The target was 4-carboxymuconolactone decarboxylase from Pseudomonadota. Its binding site was a largely helical surface where hydrophobic patches lay among charged and polar side chains. The binder was an antibody Fv, and a script chose the edits. All structures and binding outcomes here were computed, not measured.

Target sequence: MSDKVNPVDQAIADALRVYDVVPQFSRLRQDVLMGDVWQQPELSPRVRSMVTCTVLAVLGKIEDLGAHLRKAEENGVTVEELRGMIVQIAFYAGWPTGLGFARAALPFLEKDAAQN

Starting design: VH: DVQLQESGPSLVKPSQTLSLTCSVTGDVRLIYAVSWIRKFPGNRLEYMGYVNLRGLAKYNPSLKSRISITRDTSKNQYYLDLNSVTTEDTATYYCANFSLEYWGQGTLVTVSA VL: DIVLTQSPATLSVTPGNSVSLSCRASQSVYLDLHWYQQKSHESPRLLIKYISLRASGIPSRFSGSGSGTDFTLSINSVETEDFGMYFCQQSYNFPATFGGGTKLEIK

Folding the sequences together gives this model.
Amino acid sequence: MSDKVNPVDQAIADALRVYDVVPQFSRLRQDVLMGDVWQQPELSPRVRSMVTCTVLAVLGKIEDLGAHLRKAEENGVTVEELRGMIVQIAFYAGWPTGLGFARAALPFLEKDAAQN
Amino acid sequence: DVQLQESGPSLVKPSQTLSLTCSVTGDVRLIYAVSWIRKFPGNRLEYMGYVNLRGLAKYNPSLKSRISITRDTSKNQYYLDLNSVTTEDTATYYCANFSLEYWGQGTLVTVSA
Amino acid sequence: DIVLTQSPATLSVTPGNSVSLSCRASQSVYLDLHWYQQKSHESPRLLIKYISLRASGIPSRFSGSGSGTDFTLSINSVETEDFGMYFCQQSYNFPATFGGGTKLEIK
Repeated sequence: MSDKVNPVDQAIADALRVYDVVPQFSRLRQDVLMGDVWQQPELSPRVRSMVTCTVLAVLGKIEDLGAHLRKAEENGVTVEELRGMIVQIAFYAGWPTGLGFARAALPFLEKDAAQN
Repeated sequence: DVQLQESGPSLVKPSQTLSLTCSVTGDVRLIYAVSWIRKFPGNRLEYMGYVNLRGLAKYNPSLKSRISITRDTSKNQYYLDLNSVTTEDTATYYCANFSLEYWGQGTLVTVSA
Repeated sequence: DIVLTQSPATLSVTPGNSVSLSCRASQSVYLDLHWYQQKSHESPRLLIKYISLRASGIPSRFSGSGSGTDFTLSINSVETEDFGMYFCQQSYNFPATFGGGTKLEIK
């Protein structure tokens, strides 16, 4: 195992190992999670991303949160909405949880600040 | 494992509806959804859409309202209807599972007068 | 839609040599990048799923690598049965999209 592995890169590598040895897990992810749950009309993809990011933050799944913040941006979650979510999460789930979400969101928050 | 096979006409006139059937046999439990894909002359592949076991259908916006994908669970058959075809719809049409791991053999559909 | 750009469009190689095919995505596709082979008059065959996982029955001379937006399919010691078209495909966002393909041909 290499010495210095980015935690996000390690989470991806571990997910691939899981999909290799538990192929039903990847099939359900594609067919059900991505192809059904994410496609249902009750919540827009934007709102689903806000919910998913919040759950991951509260559960401390920071490696997965980074990927879903990228997906949230693609789905139309704005930087102002991310700022509001940070504060909301901090007051309902605790300050360290809100700060953990904020740290994962820094690449998006700082990119926006540099462009404005 | 699972087998998919496309069937339908090989020649369709402009402005008509192209209708194809995908028949699924074998271990049908591996099929949560059936996708339709087409390959144009010149080797460009286009994902057209899918329908899943719950009846959810999603379509590539590039096809707008021309496309319908439906299923008959009692026959393990899935249907593609493409309305108002033009010569630009000439392609080889494939059905596959959602993750695009299992493919039918493909059927060439030519749209010409 | 996520655009996948493959290069080169055509790659001529002598059997026994090794090659690499490139796929670049217009945005991150996470781990949801796959590779297909299609020979004349055949349907596409899944080679590599999720960046680097060989599909069942695929020879070990095929390997995939990359991350984010830049992906590579490598074929060690190309064999005569490997000539044909190669496509990358993303399943990160609906609709799924394919690259324009790389034709691998005998030199």

Numbering runs sequentially along each chain. Binder residues are marked heavy or light, and all others belong to the target. Each mutant was built on and compared with the baseline, the best design so far, initially the starting one.

## Mutant 1

The light chain took L to W at position 31 and L to D at position 53. Predicted binding was far weaker, and no reliable pose emerged. Both leucines, in CDR-L1 and CDR-L2, had covered L16 and Y19. Light L53 also touched D20, which might repel an aspartate.

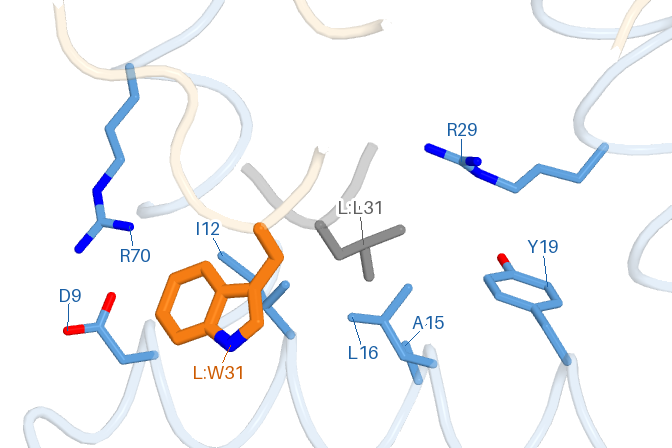
Light L to W at position 31 near I12, L16 and Y19, with the old side chain gray, the new one orange and target residues blue. Only one of the repeated predictions is pictured each time, with dashes for its possible hydrogen bonds; only those that persist from model to model count as bonds in the text.

## Mutant 2

Heavy R to S at position 54, with light L to P at position 53 and Y to F at position 92, was predicted to weaken binding greatly. The pose was uncertain. Heavy R54 in CDR-H2 had formed a salt bridge with D36, impossible for serine, and proline may have distorted CDR-L2. Light Y92 in CDR-L3 had rested against K71 and E74.

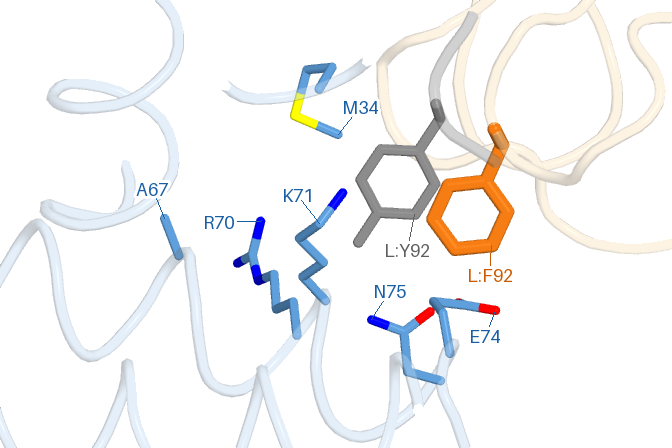
Light Y to F at position 92 near K71 and E74.

## Mutant 3

Heavy Y to L at position 32 and R to S at position 54 accompanied light N to R at position 93. Predicted binding was weaker. In a shifted pose, heavy L32 in CDR-H1 kept D31 but lost L28, while heavy S54 traded the salt bridge for hydrogen bonds to D36 and Q40. Light R93 paired with E74, apparently too little compensation, and lost the asparagine's hydrogen bond to K71.

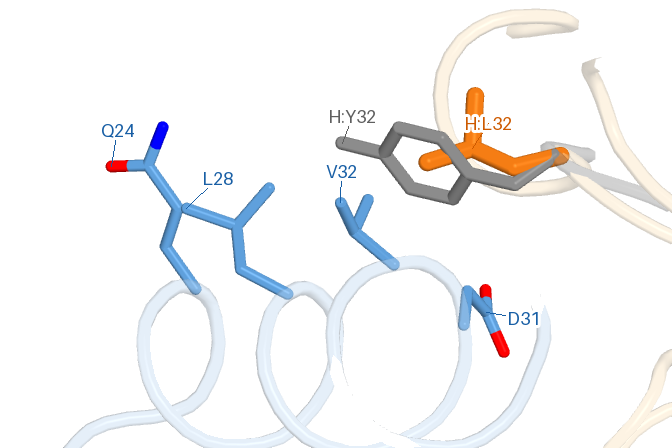
Heavy Y to L at position 32 near L28 and D31.

## Mutant 4

Heavy Y to S at position 32, heavy Y to L at position 50 and light D to Y at position 32 were together predicted to be highly deleterious. The complex could not be modelled confidently. Heavy Y50 had hydrogen-bonded to the G35 backbone, which a leucine side chain cannot do, and light D32 had supplied the countercharge for R29.

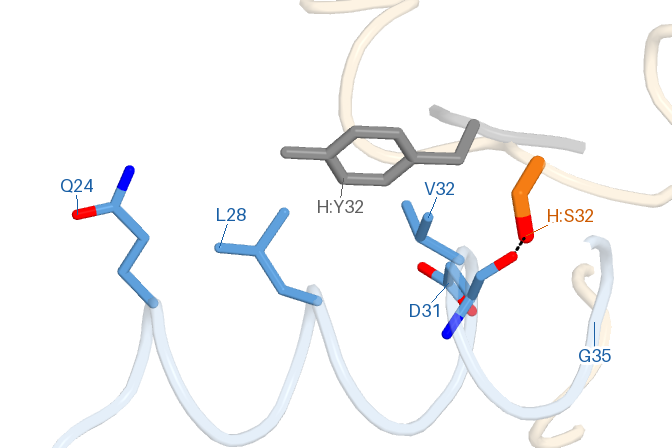
Heavy Y to S at position 32 near L28 and D31.

## Mutant 5

With heavy L to I at position 56 and A to T at position 57, plus light L to I at position 53, predicted binding was much weaker. No dependable pose resulted. Heavy L56 had touched Q39, while heavy A57 had no steady contact. The old contacts did not explain why such conservative edits cost so much.

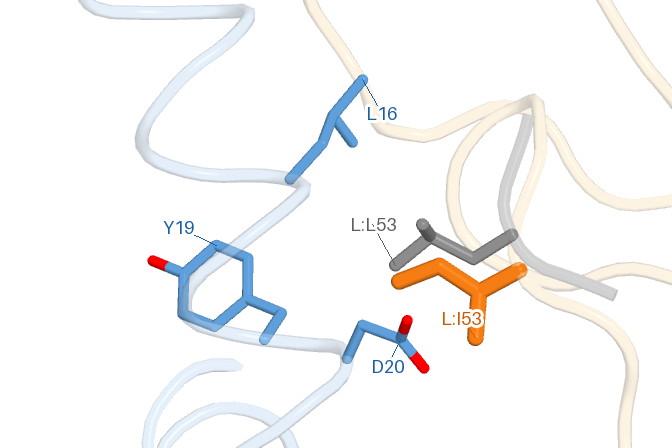
Light L to I at position 53 near L16, Y19 and D20.

## Mutant 6

Heavy F to G at position 98 joined light Y to P at position 30 and L to Y at position 53. The combination was predicted to weaken binding. Without its ring, heavy position 98 in CDR-H3 lost G35 and only grazed Q30 and D31. Light P30 lost A67, and light Y53 reached R17 instead of Y19. Poorer surface coverage was a plausible cause.

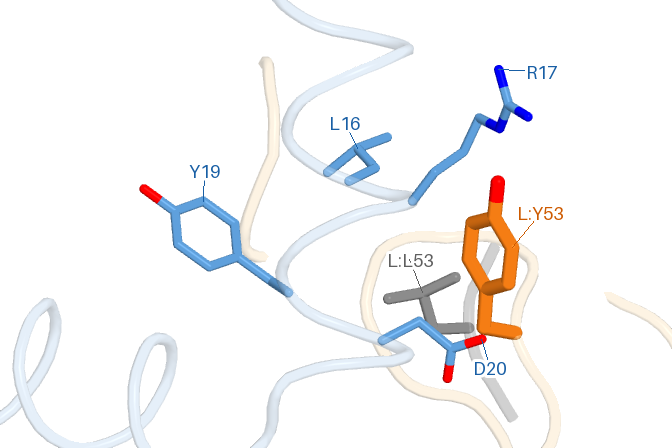
Light L to Y at position 53 near L16, R17, Y19 and D20.

## Mutant 7

Heavy Y to Q at position 50 and L to D at position 56, with light Q to L at position 27, were predicted to be deleterious. Heavy Q50 kept the hydrogen bond to G35 but not the ring's packing. Heavy D56 sat close to D36, probably repelling it, and light L27 could not hydrogen-bond to E74.

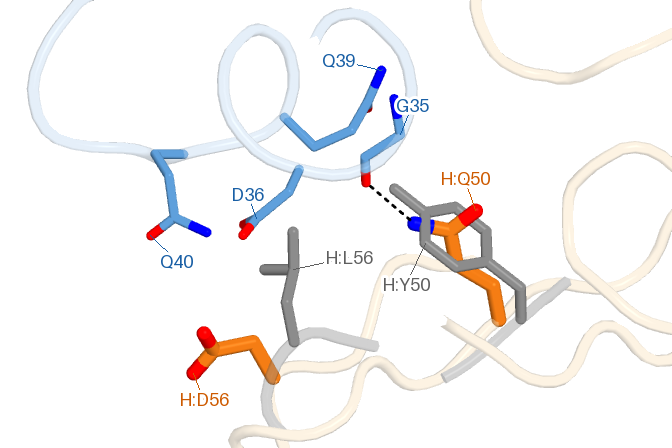
Heavy L to D at position 56 and Y to Q at position 50 near G35, D36 and Q39.

## Mutant 8

Light Y to K at position 92 and F to H at position 94 made predicted binding far weaker. The binder's placement became uncertain. Light F94 had only brushed Q39, whereas light Y92 had lain against K71. Replacing that ring with a like charge was a plausible, untested explanation.

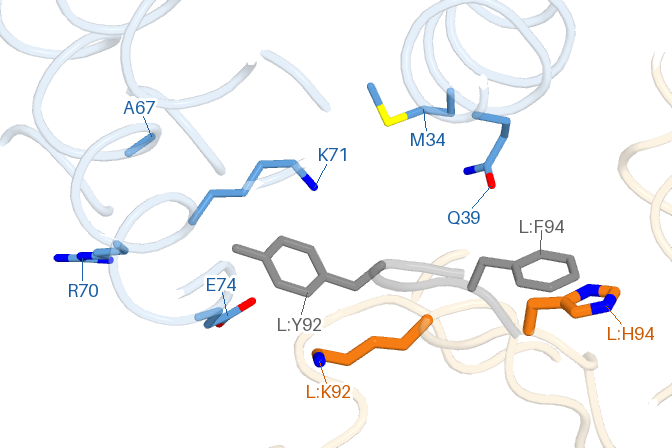
Light Y to K at position 92 and F to H at position 94 near Q39, K71 and E74.

## Mutant 9

The edits were heavy Y to L at position 32, heavy L to R at position 56 and light L to T at position 53. They were predicted to weaken binding sharply, and yielded no trustworthy pose. Threonine may have covered L16 and Y19 poorly, though changes beside D31 and Q39 confounded that reading.

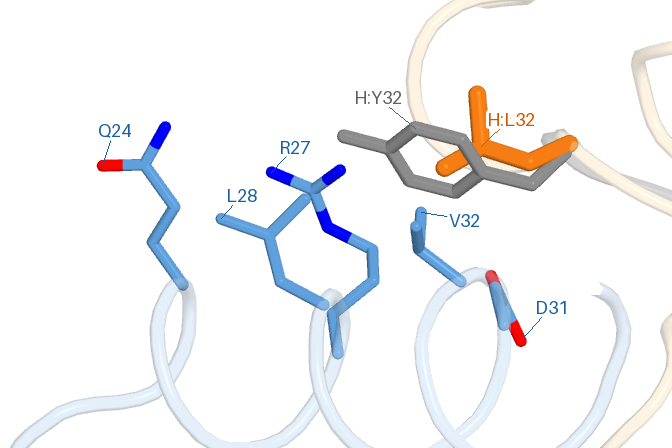
Heavy Y to L at position 32 near L28 and D31.

## Mutant 10

After heavy L to A at position 56, light S to G at position 52 and light L to A at position 53, predicted binding was much weaker. The pose was unresolved. Light S52 had scarcely reached L16, so the loss more likely came from shortening the leucines at Q39 and at L16 and Y19, or from glycine loosening CDR-L2.

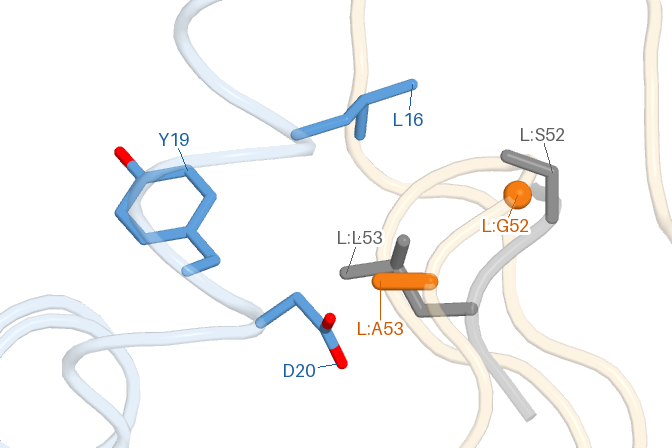
Light L to A at position 53 and S to G at position 52 near L16, Y19 and D20.

## Mutant 11

Light Y to I at position 30 and F to T at position 94 were predicted to be about neutral. Light I30 kept I12 but lost A67, while light T94 gained a hydrogen bond to Q39. These effects may have cancelled, and the starting design remained the baseline.

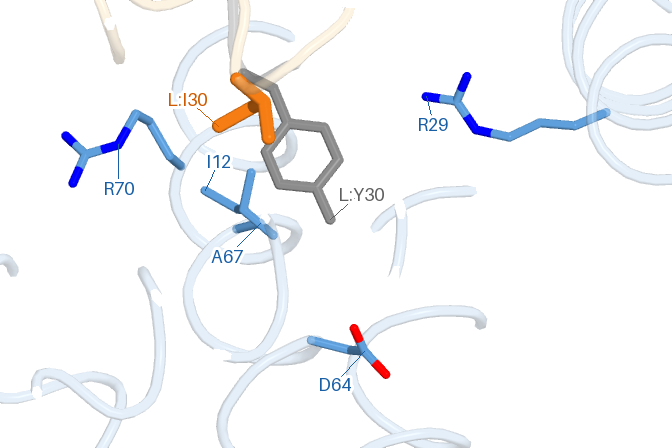
Light Y to I at position 30 near I12 and A67.

## Mutant 12

Heavy L to W at position 30, with light Q to G at position 27 and Y to W at position 92, was predicted to strengthen binding. All were carried forward. Light W92 kept the backbone hydrogen bond to K71 and spread across M34, A67 and H68, suggesting that the larger ring filled available space. Light Y30 gained a hydrogen bond to D64. Heavy W30 made only glancing contacts, and light G27 gave up the hydrogen bond to E74.

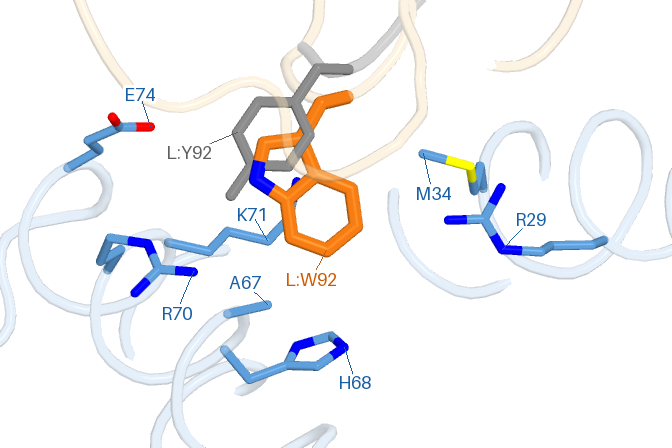
Light Y to W at position 92 near M34, A67, H68 and K71.

## Mutant 13

Heavy G to D at position 55 and A to K at position 57 came with light Y to F at position 50. Predicted binding was stronger, and this became the baseline. Neither heavy position contacted the target steadily, although neighboring heavy L56 now reached D36. Light F50 stayed against S26 and Q30 without the hydrogen bond to Q30. The contacts offered no clear reason for the gain.

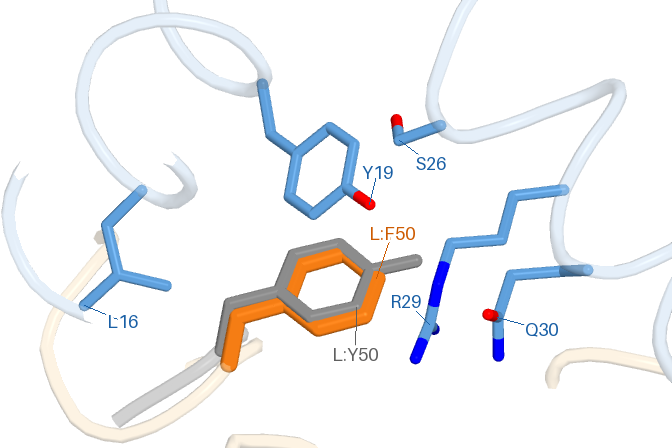
Light Y to F at position 50 near S26 and Q30.

## Mutant 14

Heavy Y to K at position 32 and light I to L at position 51 were predicted to be beneficial. Both entered the baseline. Heavy K32 kept contact with D31 but lost a hydrogen bond that the tyrosine had by then formed with D36. Its charge may have suited this acidic patch, though no salt bridge appeared. Light L51 made fuller contact with L16, and heavy F98 gained M34.

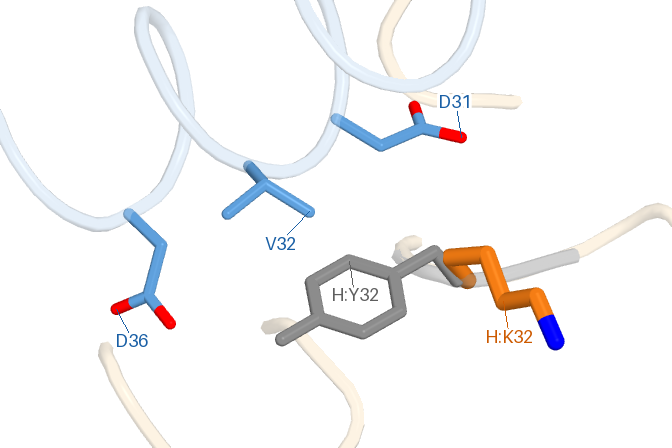
Heavy Y to K at position 32 near D31 and D36.

## Mutant 15

With heavy F to L at position 98, light Y to R at position 30 and light L to W at position 31, predicted binding was weaker. Heavy L98 lost M34 and only skimmed Q30 and G35. Light R30 formed a salt bridge with D64 but left I12, while light W31 added A15. The additions apparently did not repay the lost aromatic contacts.

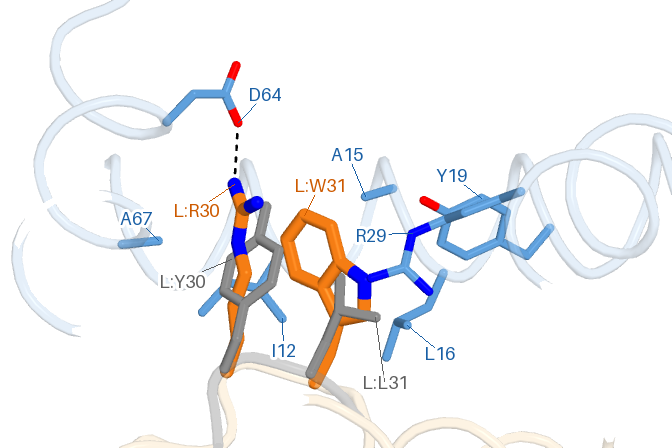
Light L to W at position 31 and Y to R at position 30 near I12, L16, Y19 and D64.

## Mutant 16

Heavy Y to V at position 50 and L to Y at position 56 were predicted to weaken binding greatly. Heavy V50 lost all steady contact, probably being too short to reach G35. Heavy Y56 hydrogen-bonded to the Q39 backbone and reached P41 but left D36. Light N93 also lost its hydrogen bond to K71.

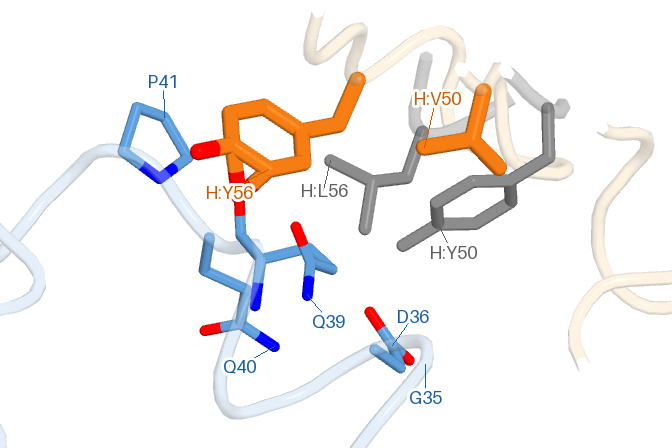
Heavy L to Y at position 56 and Y to V at position 50 near G35, D36 and Q39.

## The resulting design

Mutant 14 was the best overall, carrying the edits of mutants 12, 13 and 14. Its predicted binding was far stronger than the starting design's, and its interface was modelled confidently.

Final design: VH: DVQLQESGPSLVKPSQTLSLTCSVTGDVRWIKAVSWIRKFPGNRLEYMGYVNLRDLKKYNPSLKSRISITRDTSKNQYYLDLNSVTTEDTATYYCANFSLEYWGQGTLVTVSA VL: DIVLTQSPATLSVTPGNSVSLSCRASGSVYLDLHWYQQKSHESPRLLIKFLSLRASGIPSRFSGSGSGTDFTLSINSVETEDFGMYFCQQSWNFPATFGGGTKLEIK

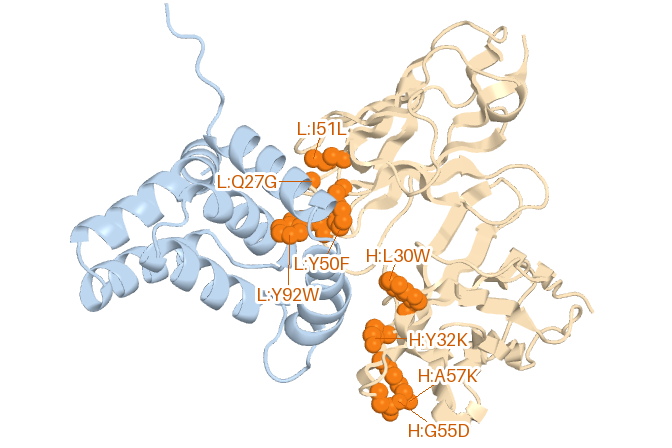
The final complex, with the target pale blue, the binder pale orange and side chains that differ from the start as orange spheres.

## What the predictions favored

No edit was tested alone, so these preferences were inferred. In the light chain, the predictions favored leucines at positions 31, 51 and 53 around L16 and Y19, and tryptophan at position 92 against M34, A67, H68 and K71. They also favored a ring at light position 50 beside Q30, with no need for its hydroxyl. Light Y30 bridged I12, A67 and D64, while light D32 paired with R29 and light N93 hydrogen-bonded to K71.

In the heavy chain, they favored F98 across Q30, M34 and G35, Y50 at the G35 backbone, R54 paired with D36, L56 beside Q39 and K32 near D31.

Every mutant that replaced light L53 or heavy Y50, R54, L56 or F98 had weaker predicted binding. The predictions also argued against an acid beside D36, lysine beside K71, and trading broad aromatic contact for a new salt bridge.